The starting design is an antibody Fv modelled against a nuclear transport factor 2 family protein from Sphingobacterium. It sits across a target helix and the loop that follows, with CDR-H2 reaching to nearby strands.

Target: MTTLVKTFALAGLLLTSSVSLFASEGKAPKSSEKELNKSNVENVVDAYINGTVKGETTYLNQLFDNSFTQRTQSNPTQEPIGKSAYIKHLKNLDGITYQCEVDYQMLEKSDNYSLAKVTLDFENFTRTDYVTMIQGKNGWSVKEVNSVFKNK

Starting design: VH: QVQLQQSGPRLVRPSQTLSLTCAISGDSVDNPYAVHSWIRQSPSRGLEWLGRTVYVREPGNKYAVSVESRITVNPDTSRNQFTLQLNSVTPEDTALYYCARFEFNPSDDTTDFYWGQGTLVTVSS VL: QSALTQPASVSGSPGQSITISCTGTSSVMRSYEFLHWYQQHPDKAPKVLLYEVSKRPSGVSSRFSGSKSGNTASLTISGLQAEDQADYHCQSRDSSNNWVFGGGTKLTVL

Structure prediction before any mutation:
Amino acid sequence: MTTLVKTFALAGLLLTSSVSLFASEGKAPKSSEKELNKSNVENVVDAYINGTVKGETTYLNQLFDNSFTQRTQSNPTQEPIGKSAYIKHLKNLDGITYQCEVDYQMLEKSDNYSLAKVTLDFENFTRTDYVTMIQGKNGWSVKEVNSVFKNK
Amino acid sequence: QVQLQQSGPRLVRPSQTLSLTCAISGDSVDNPYAVHSWIRQSPSRGLEWLGRTVYVREPGNKYAVSVESRITVNPDTSRNQFTLQLNSVTPEDTALYYCARFEFNPSDDTTDFYWGQGTLVTVSS
Amino acid sequence: QSALTQPASVSGSPGQSITISCTGTSSVMRSYEFLHWYQQHPDKAPKVLLYEVSKRPSGVSSRFSGSKSGNTASLTISGLQAEDQADYHCQSRDSSNNWVFGGGTKLTVL
């Protein structure tokens, strides 16, 4: 319940710290949106694929870590894109389902770090997303995506 | 400065194909943060979205249900333009046709909205 | 039948404030990010006035403001001026992400 981590420079028992330990949900009012099950890293990869390939935008805020970045490695001077901009970009593509074969492979799967290689096989090119996931307090989340394009 | 310039015929006979072109200057049609749309306007129906295309090395398209069987929207990167083709037109397709570009700017979280000048297309014999 | 309902007309005198409403279902009105307002003068293309409920593009007067409560969005024009006489359209997306426009509101400045 001490999810609200505040640095207190308090003398002695100045702080009756038992006040409102519940207070820090920290966000806008709870929506009626369903929770993403983030305890299983494969669910997070599936939600990533659903959100980025199949137009399912319901879970995007839960899916991405607040420090999330995305970049396309075929342009090394491109600035990385943060969480809020990437989600808005995906929402702007809403309703578009890419015509591609999708597959993924876990390249690393450990207690606190996982890396998935997600392959989107289009008619004229392949996009590969290297999806870095970390396990935090609320389960797994996507920390970083590096996208690579290869012409056929 | 991004600008959109429309061209195409103003009179089309019933059952023919309506073809309109929207030329873009100031930026590319293949900008992955841009959505390119066709919208028409008539006194009886107001503003009516027809369809859009996005371009991320391959076009992704979405069309309004009311016209999806007759419409094609295509980007053309070599000419920096996008087109509307609407097949089998009837007099109900008479309208003022607009092209539009909605462009998200991720660096400052803004969106820019650009509209062409409009093309009044009449469908009659 | 438009998925977004606007009054057909509103009127006001110079200097007054007026409000134009845009109402849809909970599905159509589900997201701030989809809701935009356009101003359209006669024989001109629509021009974005507000996007994402309340964001003003560069060059749009602060006399134009927007809000959303439940399934109703509101465009407010304060300090009404003669050049504000125009058609005003709201836009959102339906549950299938088709773009939908309101029927439009003709503002007359008396």

Binder residues carry H: or L: for the heavy or light chain, target residues have no prefix, and numbering is sequential along each chain. H:Y33 and H:F104 lie against the helix, acidic side chains pair with its K88 and K91, and arginines meet D94 in the loop. All structures and changes in binding described here are computed, not measured.

The first mutant is H:F104D/L:R93I. H:F104 in CDR-H3 rests on A85, K88 and H89, while L:R93 in CDR-L3 hydrogen-bonds to the K91 backbone and forms a salt bridge with D94. In predicted binding, the mutant is inferior to the starting design. It cannot be placed reliably on the target. Losing either the aromatic surface or the polar links could be responsible.

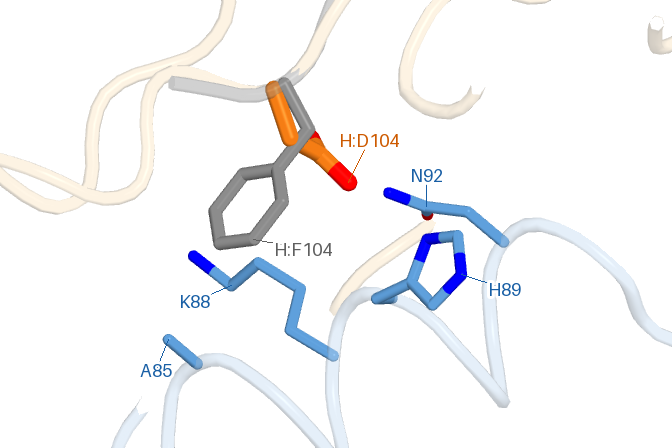
H:F104D overlaid on the earlier pose near A85, K88, H89 and N92, with the old side chain gray, the new one orange and target residues blue. The close-ups each come from a single predicted structure, whose polar contacts are dashed; a bond that most other predictions lack is treated as absent in the text.

H:Y33G removes a CDR-H1 ring that lies against H89. Relative to the current lead, still the starting design, it is expected to bind worse. Its pose is uncertain, but glycine offers nothing to cover the histidine and may also loosen the loop.

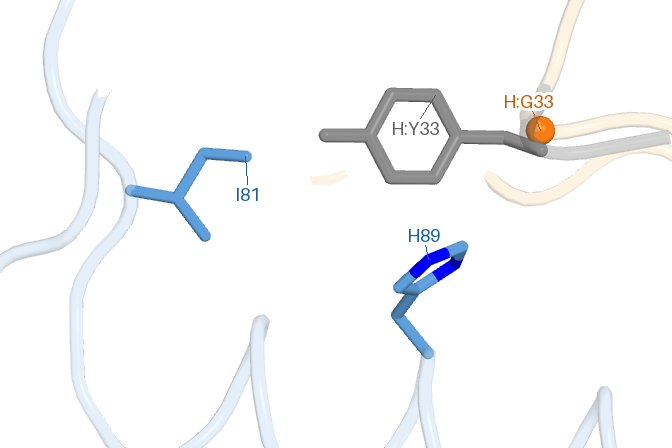
H:Y33G overlaid on the earlier pose, beside I81 and H89.

H:P106I replaces a CDR-H3 proline that only grazes A85. The prediction marks it as a weaker binder, and no dependable pose emerges. With so little direct contact at stake, the proline may matter for the way it restrains the backbone.

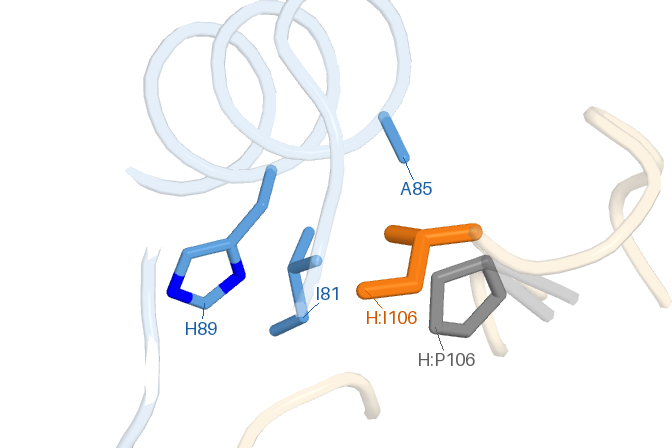
H:P106I superimposed on the earlier pose, with I81, A85 and H89.

H:R57P/H:G60E alters CDR-H2, where H:R57 lies across F125 and F149 and hydrogen-bonds to N151, and H:G60 brushes I96. Computed binding falls below that of the current lead, and the placement is unresolved. Proline lacks arginine's reach, and either substitution could distort the loop, so their effects cannot be separated.

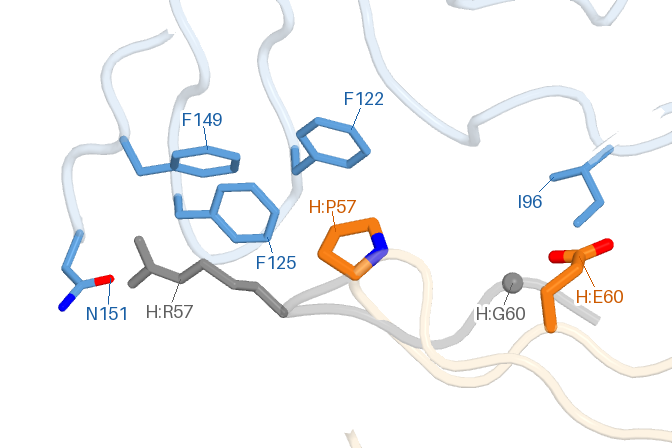
H:R57P/H:G60E with I96, F122, F125, F149 and N151.

L:R93W changes only the arginine that links to the K91 backbone and D94. This mutant is predicted to bind worse than the current lead. Its contacts cannot be assigned with confidence, though the result suggests that bulk is a poor replacement for a positive hydrogen-bond donor here.

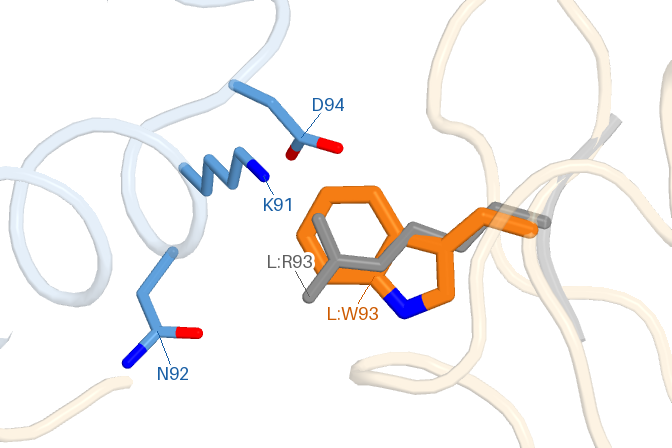
L:R93W overlaid on the earlier pose, near K91, N92 and D94.

H:D109E lengthens by one methylene a CDR-H3 side chain that forms a salt bridge with K88. The model rates it a far better binder, and it becomes the current lead. Glutamate keeps the salt bridge, hydrogen-bonds to S84 and settles against S84 and A85. The extra length probably lets it engage more of the helix without giving up the charge pair.

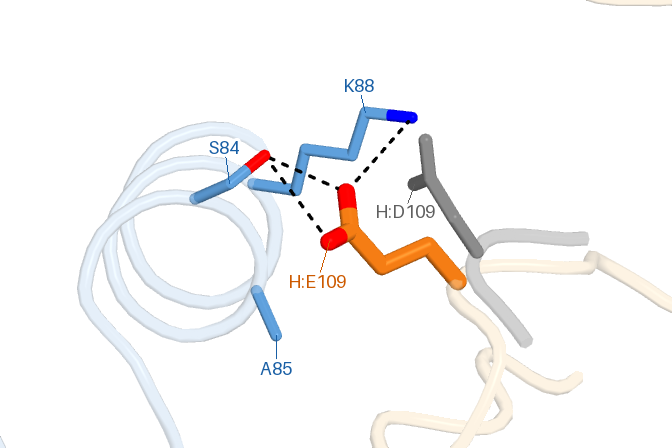
H:D109E with S84, A85 and K88.

On that background, H:P32E replaces a CDR-H1 proline in marginal contact with H89. Its predicted binding is superior to that of the current lead, and the substitution is carried forward. The glutamate also barely reaches H89, while elsewhere L:E33 gains packing against K91. The local contacts do not explain the improvement.

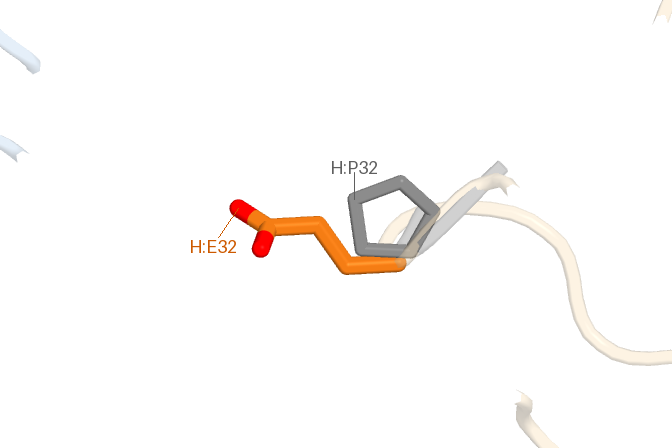
H:P32E, with no target residue close enough to be drawn.

L:E33R reverses the charge of the CDR-L1 residue that lies against K91 and forms a salt bridge with it. Relative to the current lead, it is expected to bind far worse. Arginine still touches K91, but the salt bridge is gone and H:E109 loses its packing against K88, although L:R93 gains a hydrogen bond to the N92 backbone. A positive charge is probably unwelcome beside these lysines.

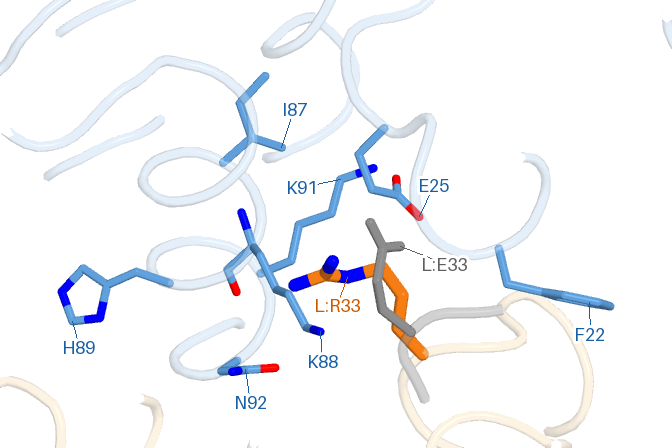
L:E33R with nearby target residues, including K88, K91 and N92.

H:E109F puts an aromatic ring in place of the glutamate that engages S84, A85 and K88. The prediction is for much weaker binding. Phenylalanine still covers S84 and A85 but forms neither the hydrogen bond nor the salt bridge, and L:E33 loses its packing against K91. Taken with the aspartate form, this suggests that the position needs both negative charge and reach.

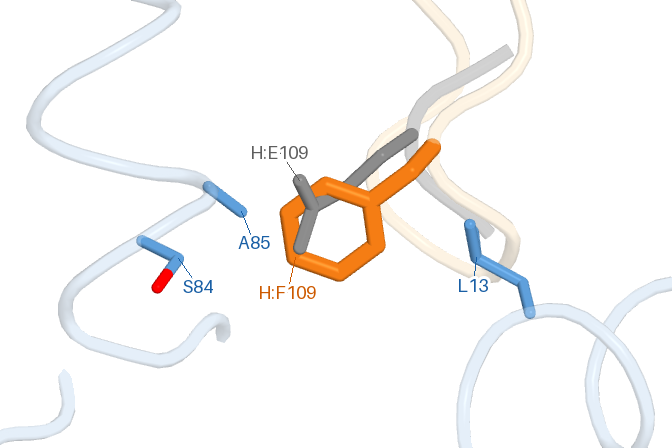
H:E109F near L13, S84 and A85, with the earlier binder overlaid on the new pose.

H:R57S shortens the side chain that spans F125, F149 and N151. In modelled binding, it is inferior to the current lead. Serine retains only the F125 contact. Arginine presumably suits this patch because its long chain can lie on the rings while its tip bonds to the asparagine.

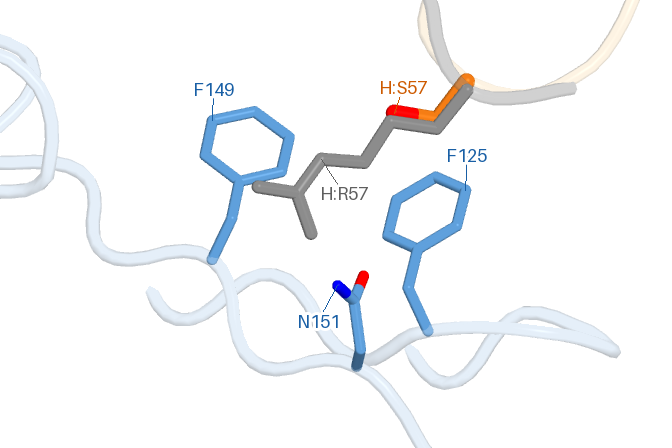
H:R57S with F125, F149 and N151.

H:F104V exchanges the ring on A85, K88 and H89 for a smaller hydrophobic group. It is predicted to bind far worse than the current lead. Valine keeps A85 and K88 but misses H89, the pose shifts, and H:E109 loses both its packing and its salt bridge with K88. New hydrogen bonds from H:E32 to H89, H:Y33 to Q70 and H:R52 to N92 do not compensate. The ring appears to help seat CDR-H3 on the helix.

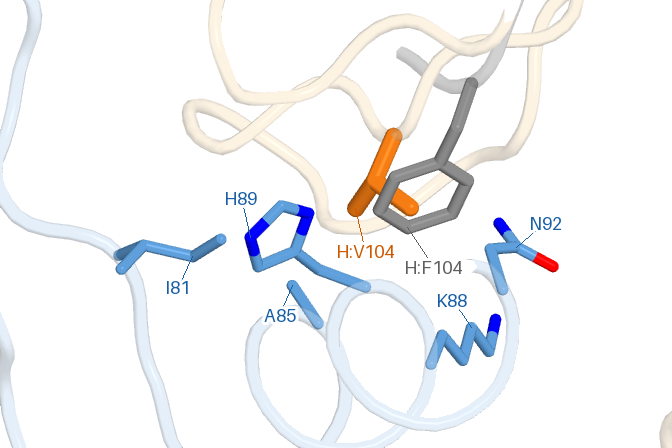
H:F104V with I81, A85, K88, H89 and N92.

H:P106L revisits the CDR-H3 proline, which in the current lead rests on I81. The model classes this mutant as a much poorer binder. Leucine preserves that contact, but H:Y33 loses its own with I81. Since isoleucine also fared worse, proline's effect on loop shape probably counts for more than added hydrophobic surface.

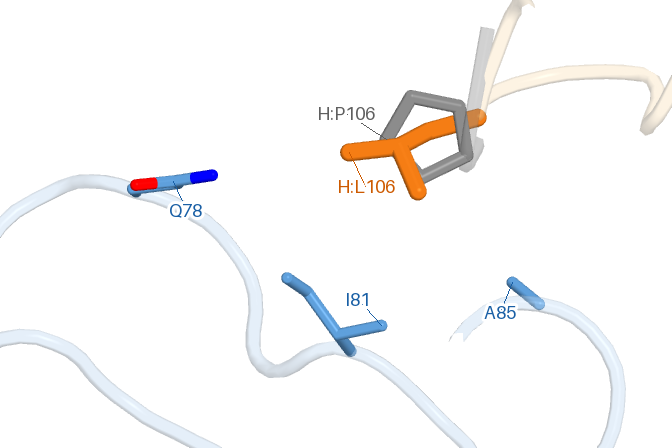
H:P106L with Q78, I81 and A85.

H:E58S/L:N97G changes both chains. H:E58 in CDR-H2 touches F125 and sits near the like-charged E123, while L:N97 in CDR-L3 hydrogen-bonds to D94 and lies against D94 and G95. Predicted binding surpasses that of the current lead, and both substitutions are kept. Serine contacts F122 as well as F125, and glycine only skims D94. Elsewhere, L:E33 gains packing against K88 and L:F34 against K91. Relief of the repulsion with E123 is a plausible cause, but neither substitution is tested alone.

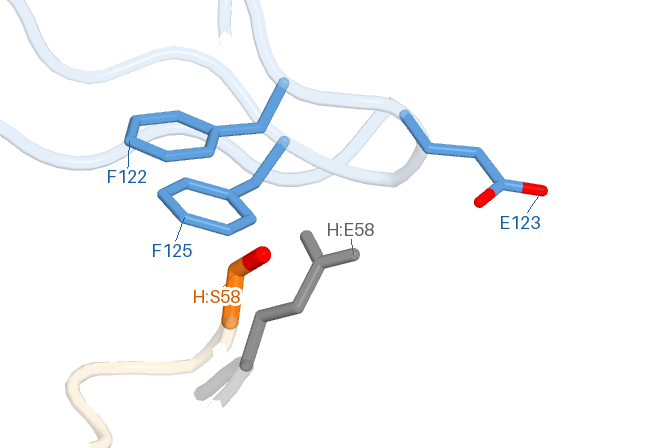
H:E58S with F122, E123 and F125.

H:Y33P/H:R57L replaces the tyrosine now resting on I81 and H89 and the arginine at F125, F149 and N151. The pair is expected to bind far worse than the current lead. The model finds no reliable arrangement for the complex. The loss agrees with the earlier single substitutions at both positions, though it cannot be apportioned between them.

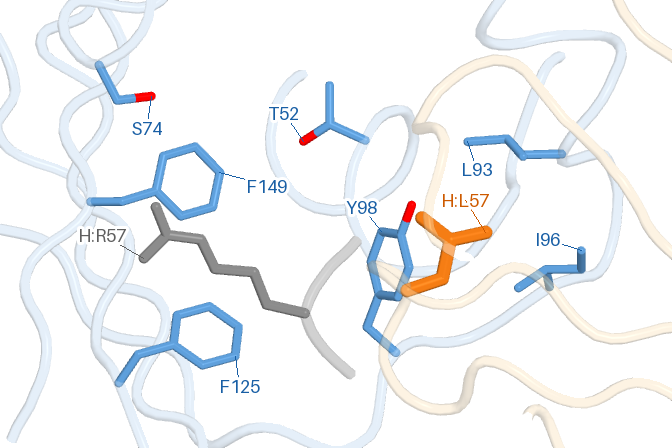
H:R57L overlaid on the earlier pose, with target residues including Y98, F125 and F149.

H:V54I/H:V56N alters two CDR-H2 valines, with H:V54 lying on L93 and I96 and H:V56 at the fringe of Y98 and F125. The prediction shows about the same binding, so the current lead stands. Isoleucine keeps both contacts and adds N92, while asparagine only brushes Y98, F125 and F149. A conservative change paired with a peripheral one seems to be tolerated, although opposing effects could cancel.

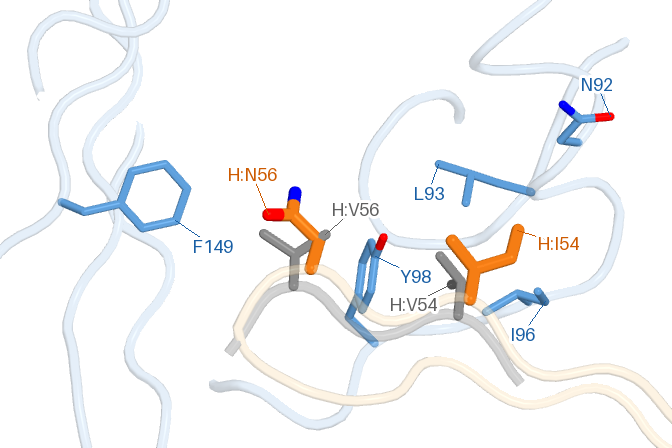
H:V54I/H:V56N with N92, L93, I96, Y98 and F149.

The best design of the series carries H:P32E/H:E58S/H:D109E/L:N97G. It is predicted to bind far better than the starting design, and its interface is modelled with confidence.

Final design: VH: QVQLQQSGPRLVRPSQTLSLTCAISGDSVDNEYAVHSWIRQSPSRGLEWLGRTVYVRSPGNKYAVSVESRITVNPDTSRNQFTLQLNSVTPEDTALYYCARFEFNPSDETTDFYWGQGTLVTVSS VL: QSALTQPASVSGSPGQSITISCTGTSSVMRSYEFLHWYQQHPDKAPKVLLYEVSKRPSGVSSRFSGSKSGNTASLTISGLQAEDQADYHCQSRDSSGNWVFGGGTKLTVL

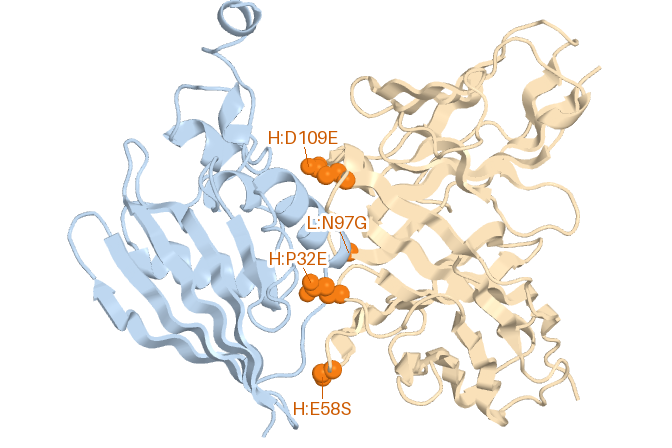
The final complex, with the target pale blue, the binder pale orange and the side chains that differ from the start as orange spheres.

Against this target, the predictions favor acidic side chains facing the helix lysines: a glutamate at H:109, long enough to reach both S84 and K88, and another at L:33 beside K91. They favor aromatic rings at H:104 and H:33 around H89, with proline at H:106 next to I81. Arginine is preferred at H:57, across F125, F149 and N151, and at L:93, by the K91 backbone. Valine or isoleucine at H:54 covers L93 and I96. Glutamate at H:32 is favored for no clear structural reason, and small neutral residues at H:58 and L:97 are favored as a pair. The predictions argue against reversing or removing the negative charges at L:33 and H:109, shrinking the aromatic residues, replacing H:R57 or L:R93, and exchanging H:P106 for a larger aliphatic side chain.